# Swapping side chains on a minibinder for ATP synthase subunit delta

The target was ATP synthase subunit delta from Pelagibacter ubique.

Target sequence: MSKNKGFSETSAGRYSLALYELAVEANNLNEIEVHSASIINLITSSEDFKSLIKDPTNNKEDQLNALSKISEQYKLNELLTKFLSFLISKRRFFYVDKILKSFVETCSVKRGELKAELTSAKDLTENEINNIKEELTKNFSSKIKLNYKHDASLIGGLIVQVGSTMVDTSIKNKLQQIENRMIEA

Starting binder sequence: GPEMEKKFKDALELGRELFRELMANLEKTRRLLGGSNEEEHKELEKEAKKKFNKIFKDFMNRLFN

Predicted complex (target, then binder):
Amino acid sequence: MSKNKGFSETSAGRYSLALYELAVEANNLNEIEVHSASIINLITSSEDFKSLIKDPTNNKEDQLNALSKISEQYKLNELLTKFLSFLISKRRFFYVDKILKSFVETCSVKRGELKAELTSAKDLTENEINNIKEELTKNFSSKIKLNYKHDASLIGGLIVQVGSTMVDTSIKNKLQQIENRMIEA
Amino acid sequence: GPEMEKKFKDALELGRELFRELMANLEKTRRLLGGSNEEEHKELEKEAKKKFNKIFKDFMNRLFN
């Protein structure tokens, strides 16, 4: 079984922070973020680009030539293009999707946007999700980036995680707390 | 005797306290969802009460049987 220690979430974070610091120094952060998001979308929407990244038969020269053409076609930011070339030279281009997603997340965090995870027992309607997002925005006075997951095992209620703060109204967990308090009594 | 009567009363008070906490938890969820569907809320409340009653029954049996 292949080890995952060669490239971890912490490693993606280090490359992403490096790109962030370079982008800030160059006063080009917003453009690089927009272009990074475009590349993330391109990975999803283009089989040719996905193959360029993932196919082990592509050598470094082929990847560099293709990157040059993509950079010219999409008018990619020069610093971003150099960063992608660096990833190719270090044989980390395979992880470019993970690295750029981490970079976009870093930009969001540095602007003071908060990532929120919402888990619910029932499938929530779009209106219900929007109500929760509005309440979180009001309570945290920050723009909320909300990710939603359904988990029927909660029986009822919600689990909301915003940064280090967790609000858990799940019936499953409340009943467990009740049972524990009765055992201790 | 007086000791058993107090133990029983204390167990009932704990049960009432924890039941109120469960109902407050359900209401908190309803408010977060913007006043959820009344029928869905009643169904969930019924299921939660049923599960609580089983837990409390097991608790009383453990204490007094």

Every structure and every change in binding described here was predicted by computation, and none was confirmed by measurement.

## E17D

E17, on the binder's first helix, formed a salt bridge with the target's R181. Swapping it for aspartate was predicted to diminish binding. D17 kept the negative charge but had no lasting contact with the target, probably because a side chain one carbon shorter could not reach the arginine.

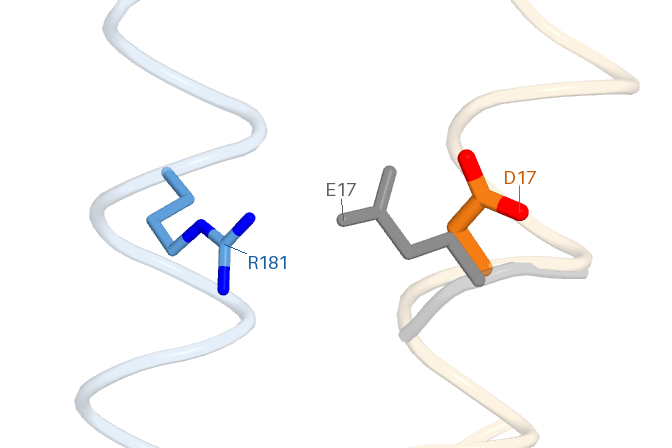
E17D beside target R181, with the old side chain in gray, the new one in orange and target residues in blue. In every panel, a dashed line is a polar contact in that particular model; some don't hold up in repeat predictions, and the text doesn't count them.

## G15Y/K28E

Both swaps fell on the first helix, where G15 only grazed the target's M182 and K28 rested against its T169. Predicted affinity fell sharply. The variant could not be placed on the target with confidence, so there were no reliable contacts to interpret. A large ring in place of glycine and a reversed charge were both plausible culprits.

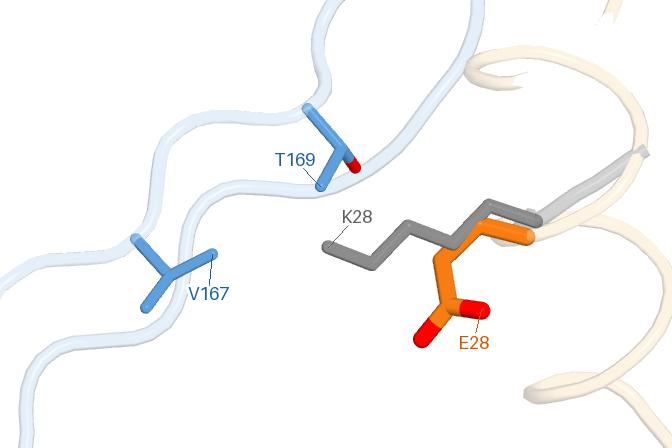
The K28E swap with target V167 and T169.

## I55L

On the binder's second helix, I55 lay against the target's L175 and E179. Leucine was predicted to be tolerated, with no real gain. It met the same residues, as might be expected of an equally large hydrocarbon with a shifted branch. The starting design stayed in place.

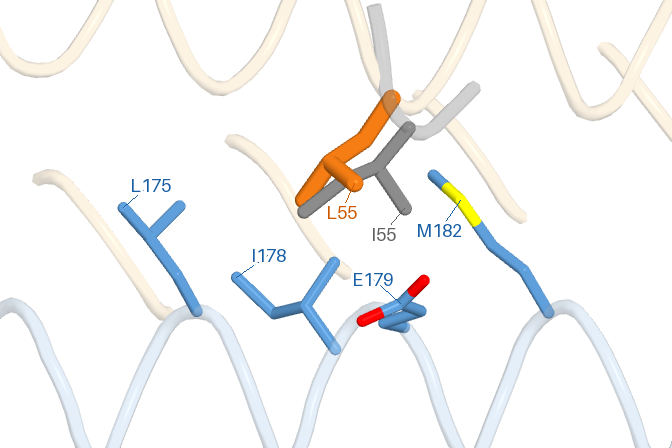
I55L among target L175, I178, E179 and M182.

## E21M

E21, a helical turn beyond E17, made salt bridges with the target's K174 and R181. With methionine there, predicted affinity fell. M21 only brushed those residues. It offered length without charge, which suggested that this spot between positive side chains called for an acid.

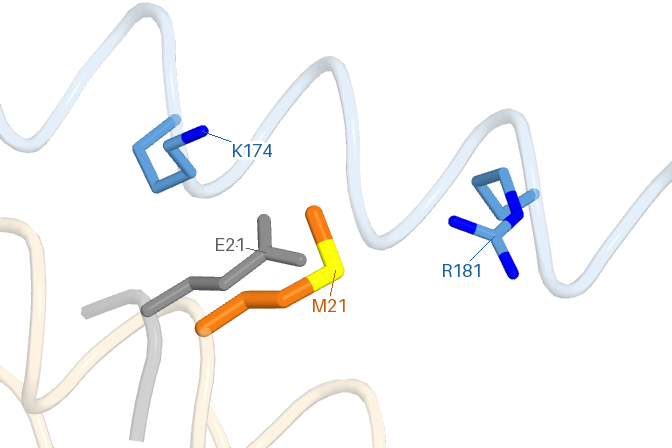
E21M with target K174 and R181.

## T29Y

T29, toward the end of the first helix, sat against the target's G157 and L158 and hydrogen-bonded to its T169. Tyrosine was predicted to boost binding, and this variant became the best design so far.

Y29 gave up that hydrogen bond but stayed on G157 and L158, where a glycine's lack of a side chain may have left room for a flat ring. Its neighbors shifted too. The binder's R31 and L32 gained backbone hydrogen bonds to target N131, and its S36 bonded to target E128, while its L33 left target L124 and L158. The benefit may have come from this resettling as much as from the ring.

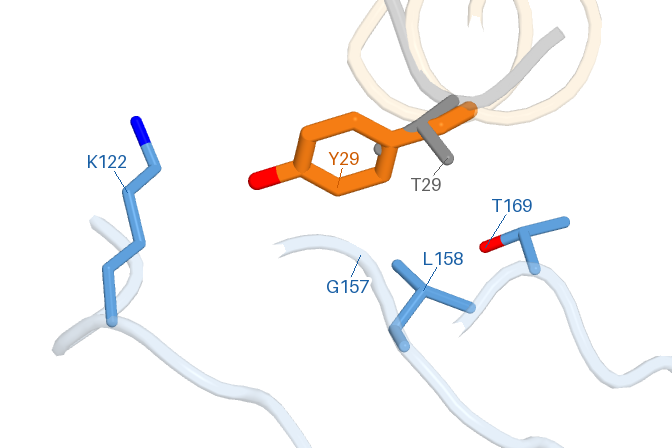
T29Y with target K122, G157, L158 and T169.

## K28Y

Next to the new tyrosine, binder K28 still leaned on target T169. A tyrosine here too left predicted affinity about level. Y28 kept T169 and extended to V167, but the broader contact brought no evident benefit, and the swap was not kept. The lysine's charge seemed dispensable.

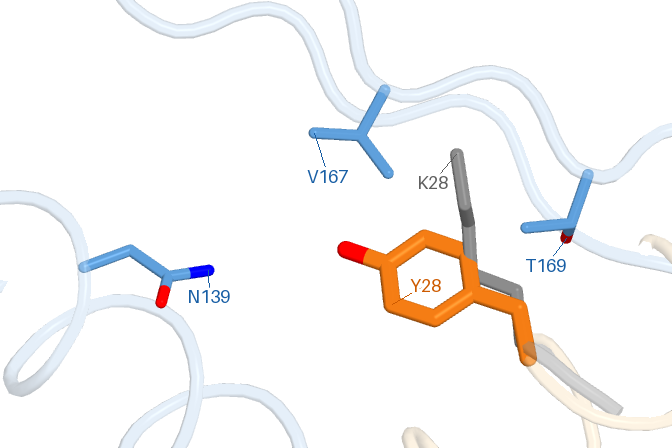
K28Y with target N139, V167 and T169.

## L14F

In the best design so far, L14 on the first helix made only glancing contact with A185, the target's last residue. Phenylalanine was predicted to make little difference. The ring reached target R181, M182 and A185, but the binder's E17 lost its salt bridge to R181 and its F59 lost A185. Gains and losses may have canceled, and leucine stayed.

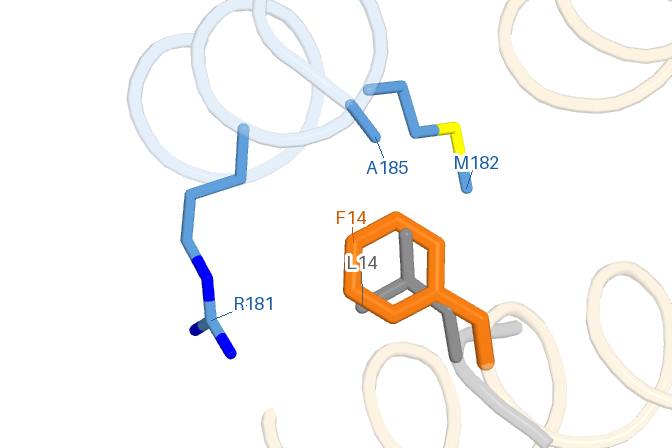
L14F beside target R181, M182 and A185.

## L44M

L44, on the second helix, nestled against the target's G156 and I171. Methionine was predicted to be severely damaging. M44 lay on I155 and G156, having let go of I171, and the pose shifted. Binder Y29 and E47 picked up target G156 and I155 respectively, but binder N25 and K28 both lost target T169, including N25's hydrogen bond to its backbone. Branched leucine probably seated the binder in a way that a longer, more flexible chain could not.

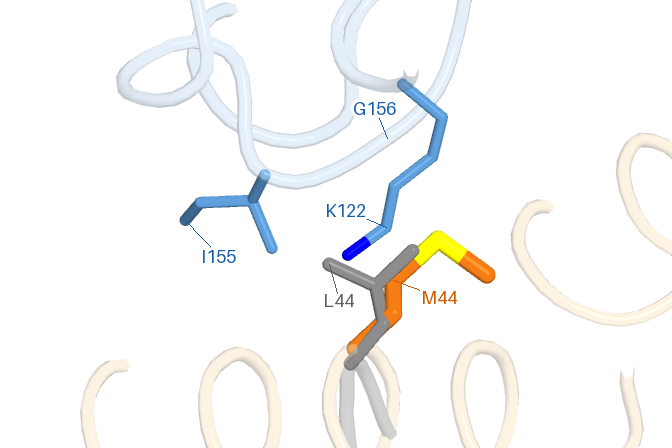
L44M with target K122, I155 and G156, the old binder laid onto the new pose.

## E47I/F59Y

These swaps were both on the second helix. E47 had no consistent contact with the target, while F59 touched its M182 and A185. Together they were predicted to be advantageous, giving a new best design so far that also carried T29Y.

The contacts did little to explain the gain. I47 just skimmed target I155, Y59 kept M182 but not A185, and binder S36 lost its hydrogen bond to target E128. Removing a charge near the nonpolar I155 might have helped, but neither swap was tested alone.

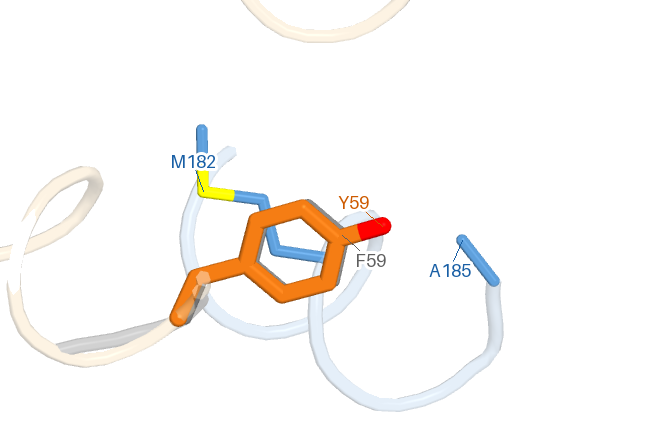
The F59Y swap with target M182 and A185.

## E17Q/L32E

Binder E17 was paired with target R181. Farther along the first helix, L32 lay against target E135 and L158 and made a backbone hydrogen bond to N131. The double swap was predicted to diminish binding greatly.

Neutral Q17 hardly met R181, and E32 had no stable contact. As the pose moved, binder G35 gained a backbone hydrogen bond to target K122 and binder L44 and I47 settled on target I155, but N25 and K28 again lost target T169. The lost salt bridge and an acid placed near E135 could each have contributed.

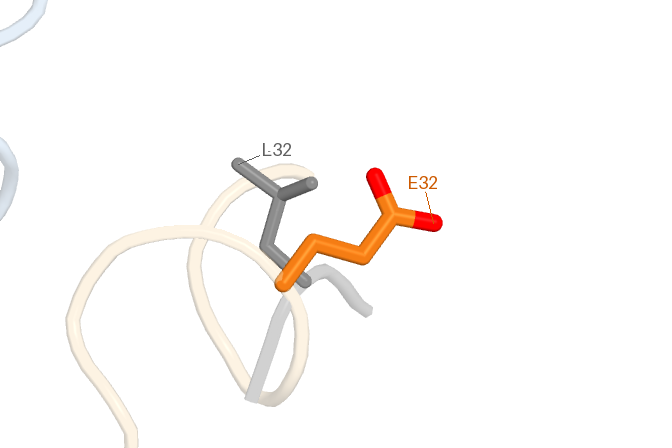
The L32E swap, with the old binder laid onto the new pose and no target residue near enough to draw.

## L14F again

Binder L14 now rested on target M182. In this setting, too, phenylalanine left predicted binding essentially unchanged and was not kept. F14 covered R181, M182 and A185, this time without costing contacts elsewhere. That weakened the earlier idea of a trade-off: extra coverage at the target's tip may simply have been worth little.

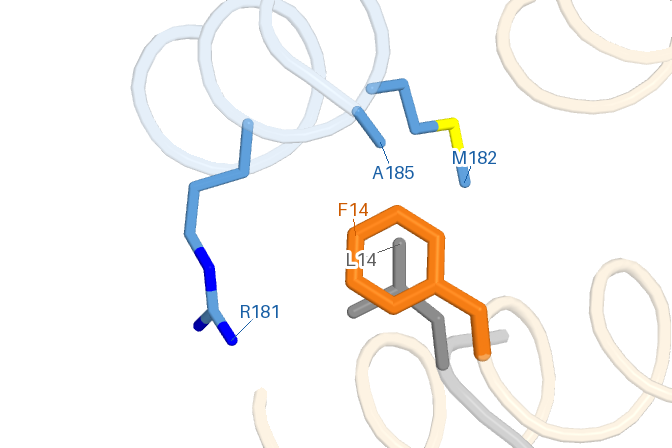
L14F with target R181, M182 and A185.

## L18F/F56M

L18, on the first helix, fitted against the target's I178, R181 and M182, and F56 met M182 from the second helix. With both swapped, predicted affinity fell steeply.

F18 touched the same residues as leucine had, but M56 scarcely reached M182. Binder L14 also lost M182, and E17 lost its salt bridge to target R181. A bulkier residue at 18 may have crowded its neighbors, or the missing ring at 56 may have loosened the packing. The variant could not distinguish between these.

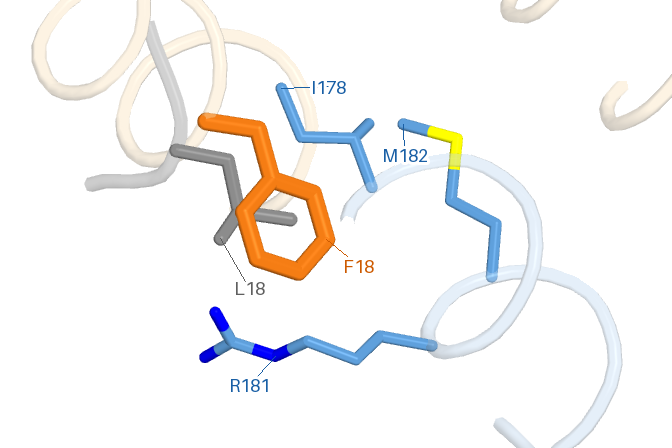
The L18F swap with target I178, R181 and M182.

## I55L again

Binder I55 still lay on target L175 and E179. Once more, leucine was predicted to be tolerated without improving binding, so isoleucine remained. L55 preserved those contacts, although binder L14 slipped off target M182. The exact branching at 55 appeared to matter little.

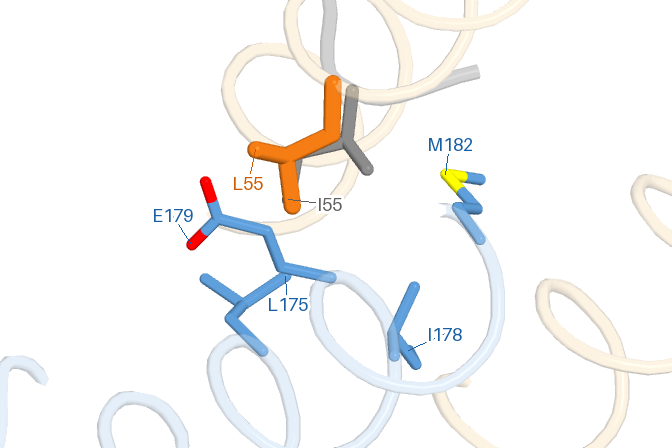
I55L with target L175, I178, E179 and M182.

## Y29F

By now binder Y29 touched target T169 as well as G157 and L158. Phenylalanine, which lacks only the hydroxyl, was predicted to be highly damaging. F29 stayed on G157 and L158, but both it and binder K28 lost T169.

The ring alone was evidently not enough. No hydrogen bond from Y29 to the target had been identified, so the hydroxyl's role was uncertain, though it may have helped hold this stretch of helix against T169.

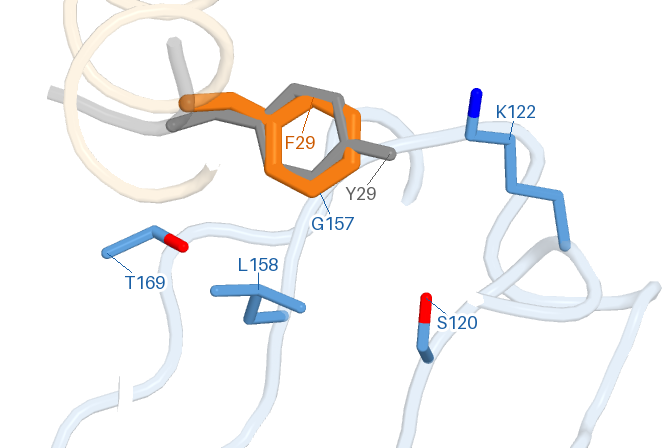
Y29F with target S120, K122, G157, L158 and T169.

## Y59E

Y59, late in the second helix, contacted the target's M182. Predicted affinity held roughly steady with glutamate, and tyrosine was retained. E59 touched M182 and I183, while binder L14 lost M182. Position 59 did not seem to need a ring, perhaps because a charged group could stay in water at the edge of the interface.

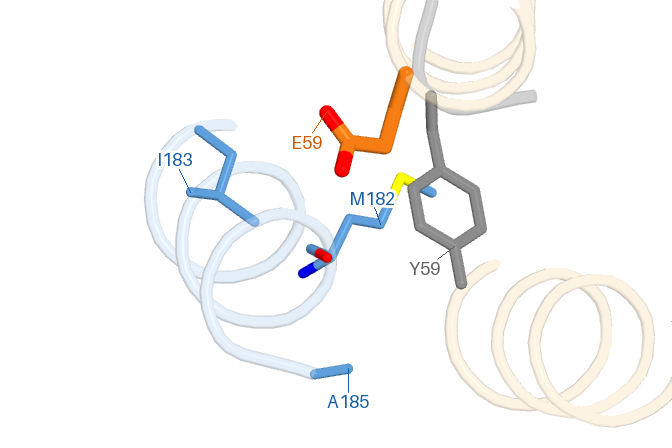
Y59E with target M182, I183 and A185.

## L33I

L33, at the end of the first helix, lay against the target's E128. Predicted affinity rose with isoleucine, which was carried into the best design so far.

I33 kept E128 and added the nonpolar I132 on the same target helix. Elsewhere, binder L22 gained target K174, while binder L32 and L44 lost target L158 and G156 respectively. Branching closer to the backbone probably suited the surface around I132.

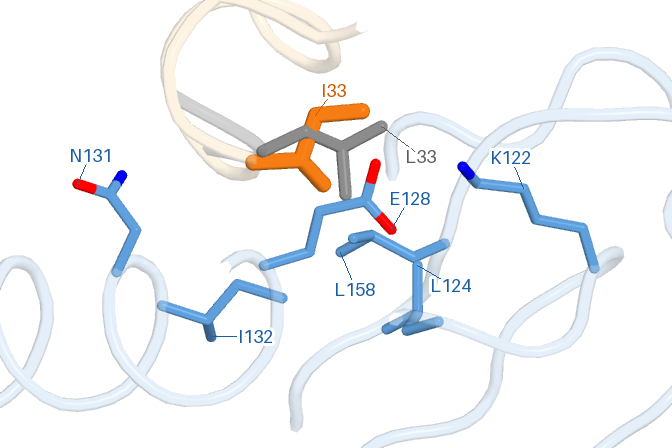
L33I with target K122, L124, E128, N131, I132 and L158.

## R31L/I55Y

R31, on the first helix, made a backbone hydrogen bond to target N131, and I55, on the second, sat on target L175 and E179. This pair was predicted to diminish binding.

L31 had no persistent contact, whereas Y55 kept isoleucine's partners. Binder L32 regained target L158, but binder L22 lost target K174 and binder A48 lost target I171. The larger ring may have nudged the helices out of place, or the swap at 31 may have disturbed the approach to N131.

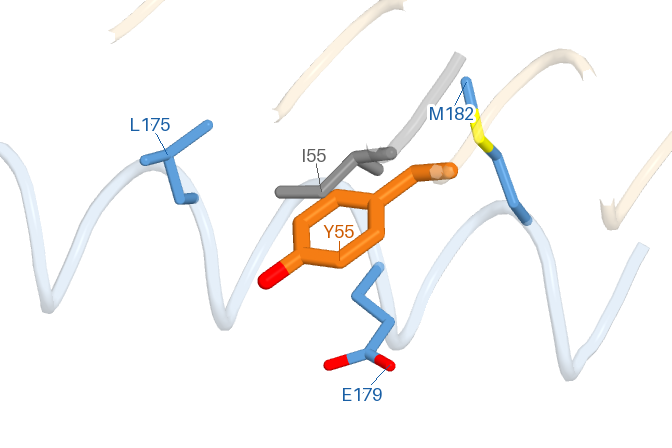
The I55Y swap with target L175, E179 and M182.

## L14R/I55N

Polar residues replaced binder L14, which touched target M182, and binder I55, which touched target L175 and E179. The prediction was a large drop in affinity.

R14 hydrogen-bonded to the backbone of target R181 and lay against A185, but binder E17 lost its salt bridge to R181. N55 lost L175 and only grazed E179 and M182. A positive charge beside R181 and a small polar group on a greasy patch were both plausible costs, and their effects could not be separated.

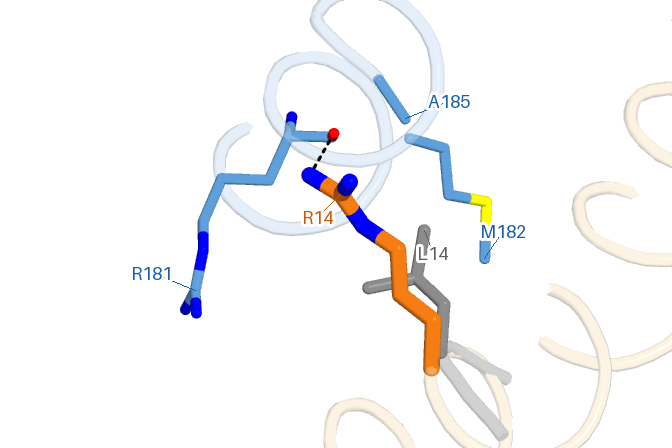
The L14R swap with target R181, M182 and A185.

## The resulting design: T29Y/L33I/E47I/F59Y

The best design overall was the one that emerged from L33I. It was predicted to bind far better than the start, with a confidently modelled interface.

Final binder sequence: GPEMEKKFKDALELGRELFRELMANLEKYRRLIGGSNEEEHKELEKIAKKKFNKIFKDYMNRLFN

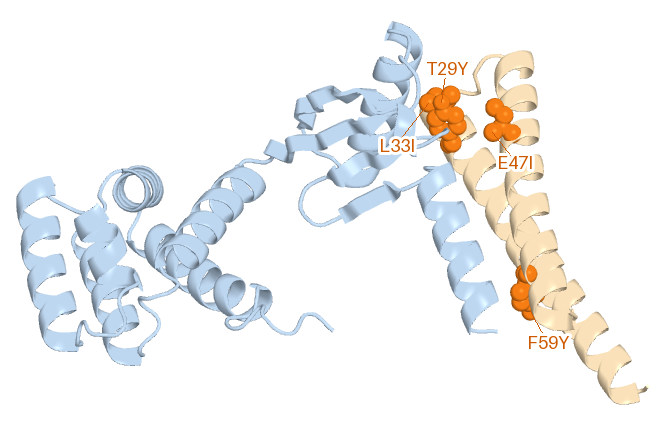
The whole final complex, with the target in pale blue, the binder in pale orange and the side chains that differ from the start as orange spheres.

## What this target wants from a binder

The predictions favored a nonpolar face against the target's last helix. Binder L26, L44 and A48 covered target I171, while L18, L22, F52, I55 and F56 followed L175, I178 and M182, although several of these were never varied. Leucine was preferred to methionine at 44, and either isoleucine or leucine served at 55.

Beside that face, the predictions favored glutamates at binder positions 17 and 21, long enough and suitably charged to pair with target R181 and, from 21, K174. At the far end of the first helix, they favored tyrosine with its hydroxyl at 29, over target G157 and L158, and isoleucine at 33, against target I132. Binder N25 and K28 held target T169, and contact there was lost in several of the poorest variants. Positions 14, 28 and 59 were more forgiving, though added contacts there brought no predicted gain.

The swaps to avoid, according to these predictions, were those that shortened the acid at 17, neutralized the one at 21, put methionine at 44 or removed the hydroxyl at 29. Tyrosine at 15, an acid at 28 or 32, glutamine at 17, leucine at 31, arginine at 14, phenylalanine at 18, methionine at 56, and tyrosine or asparagine at 55 also deserve caution, though each was disfavored only as part of a pair.